# Minibinder substitutions against a four helix bundle protein

Target, a four helix bundle protein: MRSYKDLEIYQLSYDLAVKVHKFTLRLPQYEQYEEGRQVRKSSKGIASCIVEGYGRRKYKADFMKFLTCSHASCDETIVHLNFLKDIHELDIGELNYILEKYDELGRKINKYIQYVEKEWK

Starting design, a 66-residue minibinder: QSLEELAMDLLLLMPQARDEEQRAELDAALAELRANPSDPEAVARIRRQLRRIADASRRDDRERNQ

The binder met the target through helix 1, the loop after it, and helix 3. On helix 1, M8, L11, L12 and M14 lay against a largely aromatic patch formed by target Y54, F63, Y112, Y115 and W120. Beside it, binder D9 paired with target R57, and binder L13 touched target M1. In the loop, binder P15 rested on target K111, Y112 and Y115, while binder Q16 reached target D6, E8 and Y112. Helix 3 ran along the target's N-terminal stretch, making salt bridges to its R2, D6 and E8.

All complexes described here were modelled, and every binding outcome is a prediction drawn from them rather than a measurement. Each mutant was compared with the working design, the best sequence up to that point.

## 1. L11->I

The model suggested that L11->I left affinity for the target higher than before. Leucine at this helix 1 position had contacted target Y115, E119 and W120. Isoleucine kept those neighbours and added target V116. Nearby, binder M8 left target K58 for F63 and V116, and binder E4 reached target W120, although binder L12 lost its packing and backbone hydrogen bond with target Y112.

Isoleucine is as large as leucine but branches closer to the backbone, a shape that may have seated the helix better on the hydrophobic patch. This mutant became the working design.

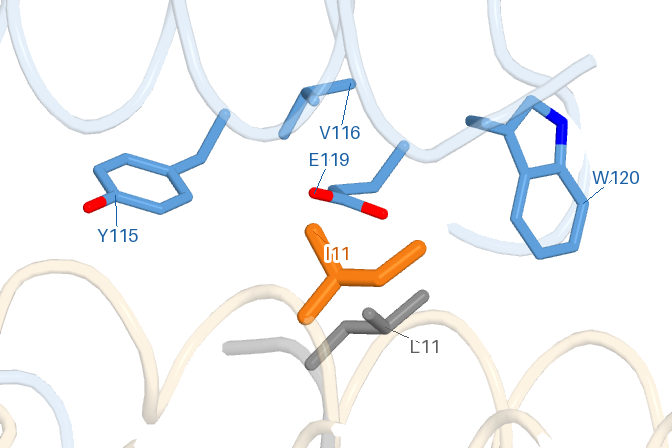
Binder L11->I with target Y115, V116, E119 and W120, showing the old side chain in gray, the new one in orange and the target residues in blue. The close-ups each come from a single predicted structure, whose polar contacts are dashed; the description keeps to bonds found in a majority of the models.

## 2. L12->A

Predicted binding verdict for L12->A in the binder: greatly worsened. The helix 1 leucine had nestled against target L7, Y54 and F63. Of these, alanine retained only Y54, though it made a backbone hydrogen bond to target Y112. The binder shifted, gaining a salt bridge from its R51 to target D6 while its M8 came away from target F63.

A lone methyl group probably left too much of this hydrophobic space unfilled. Leucine was retained.

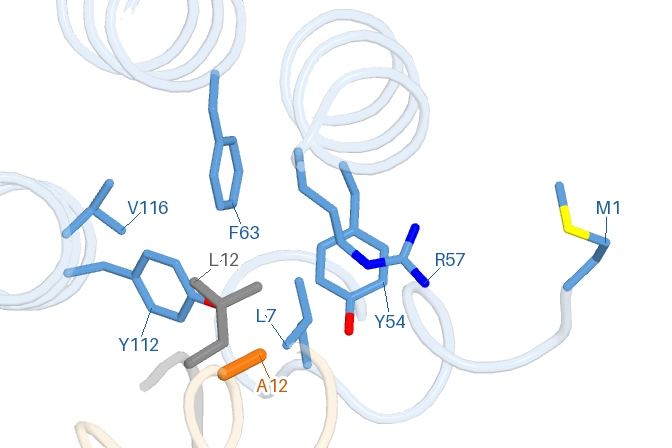
Binder L12->A among target residues including L7, Y54, F63 and Y112.

## 3. Q16->L

The Q16->L mutant was predicted to bind the target far less avidly than the working design. From the loop, glutamine had hydrogen-bonded to the backbone of target D6 and E8, and also to target Y112. With leucine, the model could not place the binder reliably, so no new contacts could be read.

Leucine is of similar size, but its side chain neither donates nor accepts hydrogen bonds. Losing the amide likely removed a polar anchor, and the substitution was dropped.

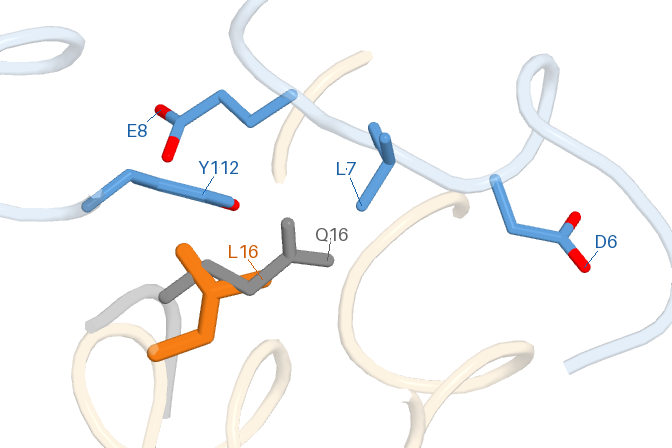
Binder Q16->L with target D6, L7, E8 and Y112.

## 4. L12->F

Modelled affinity after L12->F was much lower than before. Phenylalanine kept leucine's contacts with target Y54 and F63, lost target L7, and extended to target R57, V116 and W120. Meanwhile, binder M8 lost touch with target F63 and V116.

The ring reached more of the target but may have fitted it less well. Taken with the alanine result, this suggested a space suited to leucine's particular size and shape. Binder L12 stayed.

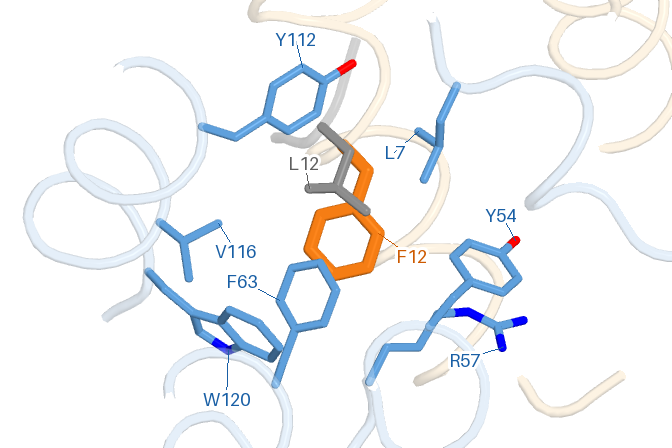
Binder L12->F among target residues including L7, Y54, F63, V116 and W120.

## 5. E5->W

The computed verdict on E5->W was that binding worsened sharply. Glutamate on helix 1 had leaned on target R57, and tryptophan spanned both target R57 and K58. Binder M8 moved from target F63 and V116 toward K58, and binder E4 parted from target W120.

An acidic side chain plausibly suited this basic edge of the site better than a bulky neutral ring did. The working design kept E5.

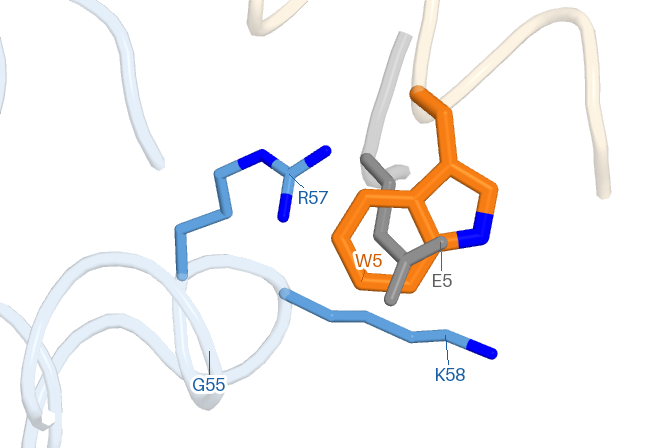
Binder E5->W beside target G55, R57 and K58.

## 6. M14->L

The M14->L mutant was expected to bind less avidly than the working design. Methionine, at the end of helix 1, had touched target Y115 and E119, whereas leucine reached only Y115. A salt bridge appeared between binder R34 and target E119, but binder E4, E5 and M8 lost contact with target W120, R57 and F63, respectively.

The longer, unbranched methionine may have followed this surface more closely. It was kept.

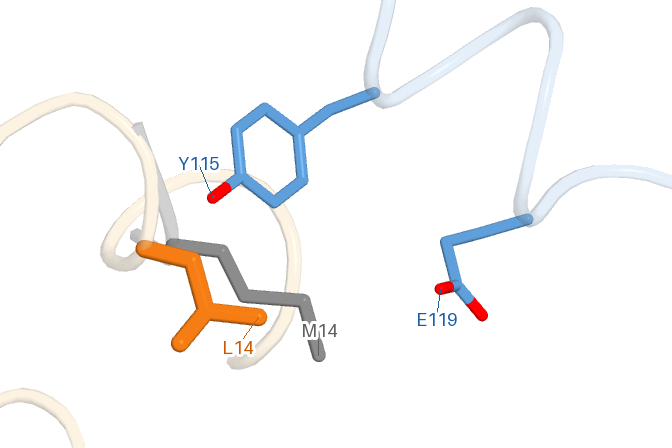
Binder M14->L with target Y115 and E119.

## 7. Q16->F

According to the model, Q16->F left affinity far below that of the working design. No dependable arrangement of the complex emerged. Phenylalanine could not supply glutamine's hydrogen bonds to target Y112 or to the backbone of target D6 and E8.

Aliphatic and aromatic replacements had now fared alike, which pointed to the missing amide as the likely common cause. Binder Q16 remained.

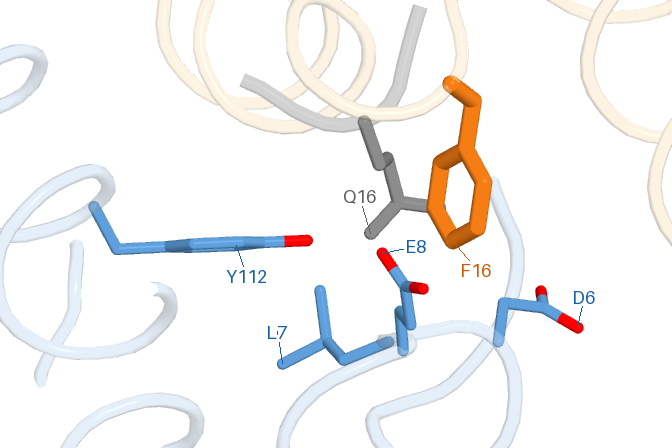
Binder Q16->F with target D6, L7, E8 and Y112.

## 8. R58->I

Predicted binding verdict for R58->I: about steady. On helix 3, arginine had formed a salt bridge with target D6 while sitting near the positive charge of target R2. Isoleucine only grazed target D6 and Q11.

Removing an attraction and a repulsion together may have left the balance little changed. The substitution was not carried forward.

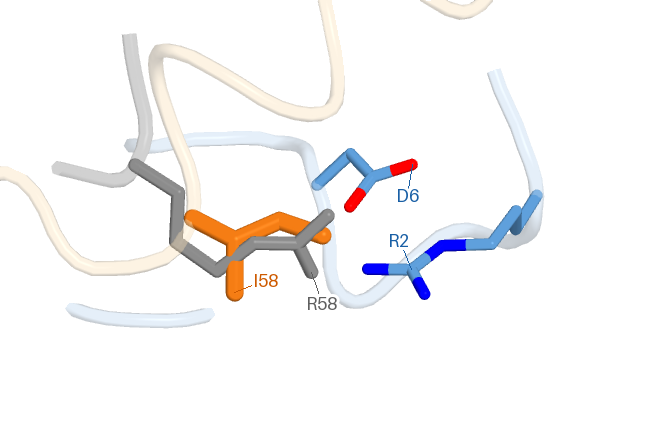
Binder R58->I near target R2 and D6.

## 9. S2->E

The S2->E mutant was computed to bind much more weakly than the working design. Serine, in the binder's N-terminal loop, had just brushed target K58, and glutamate found no lasting partner. Binder M8 exchanged target F63 and V116 for K58, binder E4 lost target W120, and binder L12 gained target Y112 and W120.

These contacts did not explain so large a drop. Serine often caps the start of a helix, so a disturbance of helix 1 was one untested possibility. Binder S2 was retained.

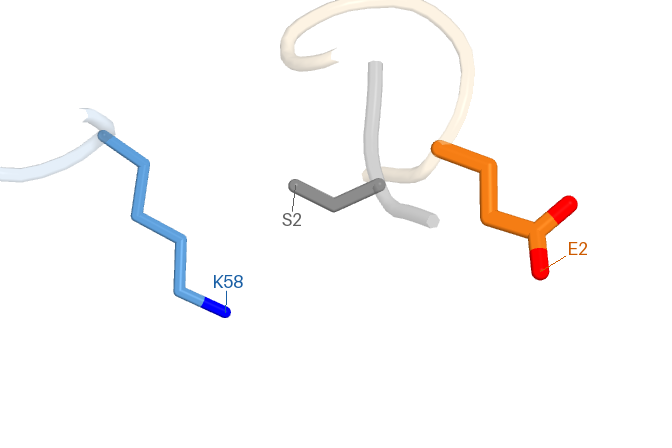
Binder S2->E with target K58.

## 10. D61->Y

The model indicated that D61->Y raised affinity for the target. Aspartate, late in helix 3, had made only glancing contact with target Q11. Tyrosine lay across target Q11, L12 and D15, hydrogen-bonding to that D15 and to the backbone of Q11. Binder R64 also gained a salt bridge with target E8. A ring tipped with a hydroxyl appeared to suit this partly polar, partly hydrophobic surface.

Binder M8 again lost target F63 and V116, so that change alone was no sure sign of a poorer design. The tyrosine joined I11 in the working design.

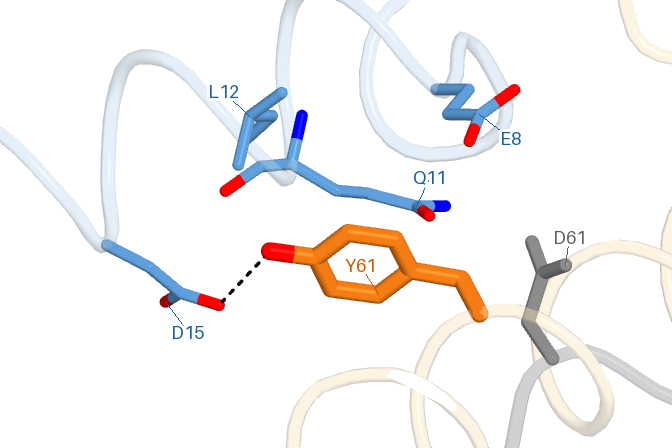
Binder D61->Y with target E8, Q11, L12 and D15.

## 11. R51->Y

For R51->Y, the modelled verdict was roughly unchanged binding. The helix 3 arginine had scarcely reached target M1, while tyrosine settled against target M1 and R2. Elsewhere, binder E5 formed a salt bridge with target R57.

Chain ends tend to be mobile, so extra packing on the target's terminus may have been worth little. The working design kept R51.

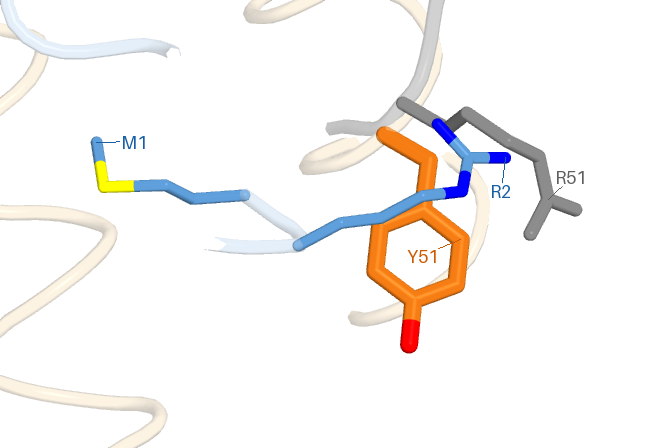
Binder R51->Y beside target M1 and R2.

## 12. D55->E

The D55->E mutant was expected to bind about as well as the working design. Aspartate on helix 3 had paired with target R2 but also lay close to the negative target D6. The longer glutamate held no consistent contact with the target.

As at binder position 58, the loss of a salt bridge may have been offset by relief from a like charge. The substitution was set aside.

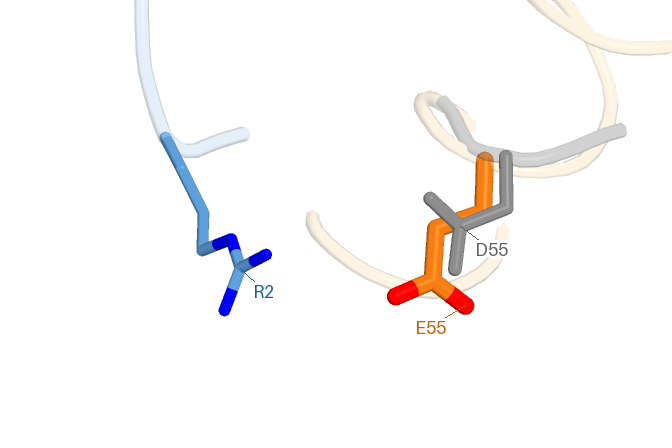
Binder D55->E with target R2.

## 13. E4->N

The model suggested that E4->N left affinity about where it was. Glutamate, early in helix 1, had skimmed target K58. Asparagine made fuller contact with target K58 and W120, and binder M8 returned to target F63 and V116, while binder L12 lost target W120.

This position at the rim of the site seemed to accept either an acid or a neutral amide. Binder E4 stayed.

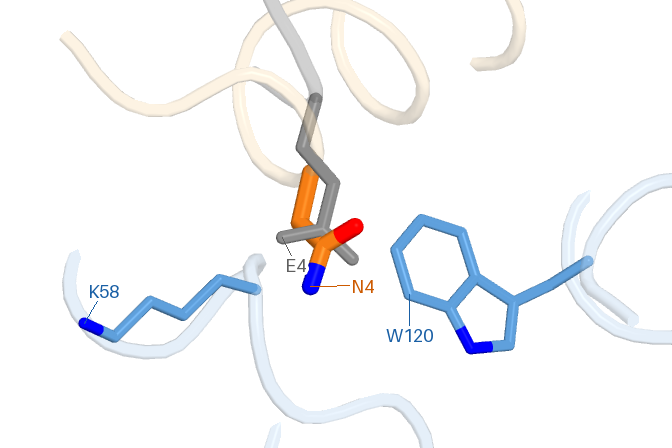
Binder E4->N with target K58 and W120.

## 14. L13->E

Computed binding verdict for L13->E: far worse. The helix 1 leucine had rested against target M1, and with glutamate the model found no convincing binding mode.

Judging from the earlier geometry, the substitution would have put a charge against a hydrophobic side chain, with the acidic target D6 in the vicinity. The cost of burying that charge, or repulsion, could have been responsible. The mutant was not kept.

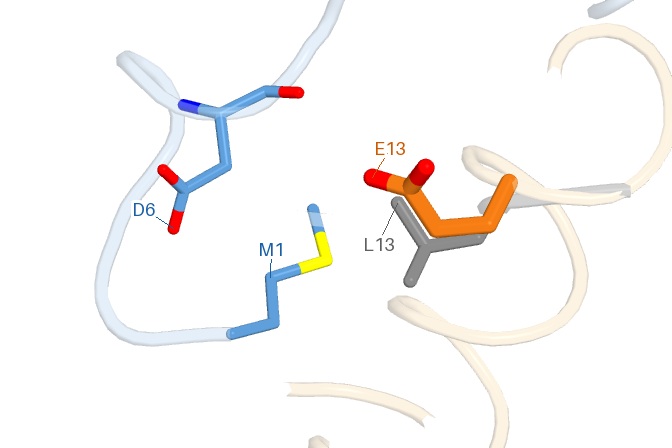
Binder L13->E laid onto the earlier design's pose, with target M1 and D6.

## 15. D27->R

The D27->R mutant was predicted to bind the target more avidly than the working design. Aspartate on helix 2 had made no stable contact with the target, whereas arginine formed a salt bridge with target E119. Binder E4 gained contact with target K58 and W120, and binder E5 paired with target R57, though binder Y61 lost its packing against target D15.

Reversing the charge and lengthening the side chain probably let helix 2 engage the acidic residue bordering the aromatic patch. The substitution was carried forward.

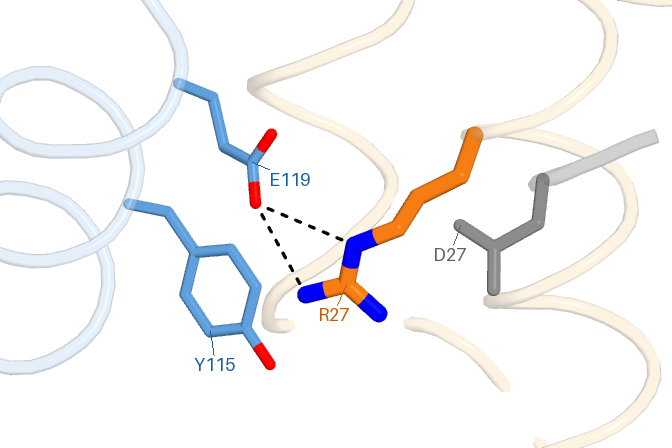
Binder D27->R with target Y115 and E119.

## 16. L13->V

In the model, L13->V left affinity essentially unchanged. The shorter valine made only faint contact with target M1, where leucine had sat more closely, and binder Q16 lost its packing against target Y112.

Set beside the glutamate result, this suggested that nonpolar character mattered more than size at binder position 13. Leucine was retained.

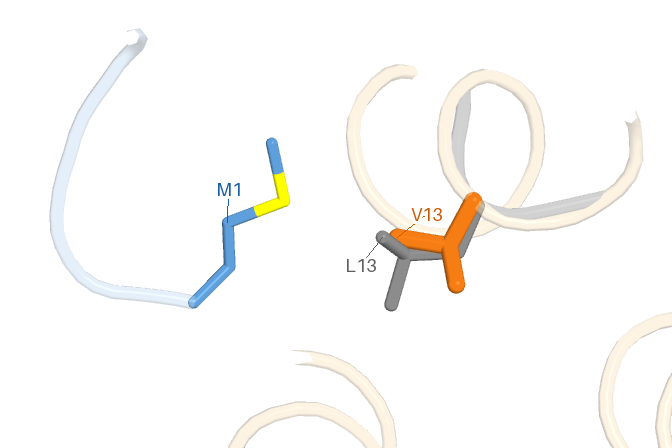
Binder L13->V beside target M1.

## The final design

The best design in the series carried L11->I + D27->R + D61->Y. Its predicted binding was far better than that of the starting design, and its interface was modelled with confidence.

Final sequence: QSLEELAMDLILLMPQARDEEQRAELRAALAELRANPSDPEAVARIRRQLRRIADASRRDYRERNQ

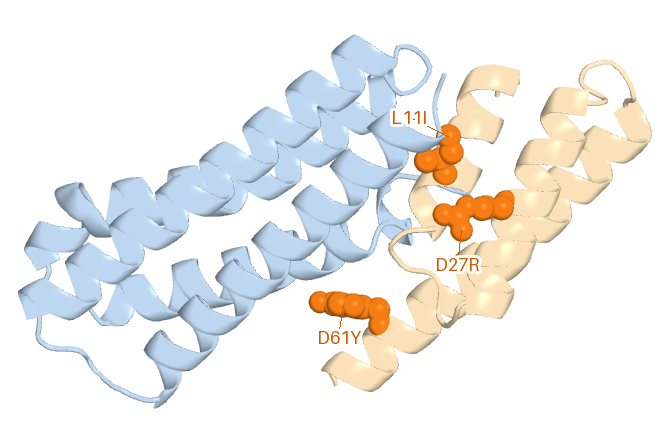
The whole final complex, with the target in pale blue, the binder in pale orange and the side chains that differ from the start as orange spheres.

## What this target wants from a binder

The predictions favored closely fitted hydrophobic side chains on helix 1, facing the target's aromatic patch: isoleucine over leucine at binder position 11, leucine over alanine or phenylalanine at 12, and methionine over leucine at 14. Binder M8, D9 and P15 also lined this region but were never varied. In the loop, the predictions strongly favored glutamine at 16, hydrogen-bonded to the target backbone and to target Y112.

Around that core, they favored tyrosine at binder position 61, against target Q11, L12 and D15, and arginine at binder position 27, opposite target E119. Binder positions 4, 51, 55 and 58 each tolerated the replacement tried, and position 13 accepted leucine or valine.

The predictions argued against hydrophobic replacements for binder Q16, a much smaller or bulkier residue at 12, a negative charge at 13, tryptophan in place of binder E5, and glutamate in place of binder S2. Touching more of the target was not enough by itself to improve predicted binding; the gains appeared to come where shape, hydrogen bonding or charge matched the local surface.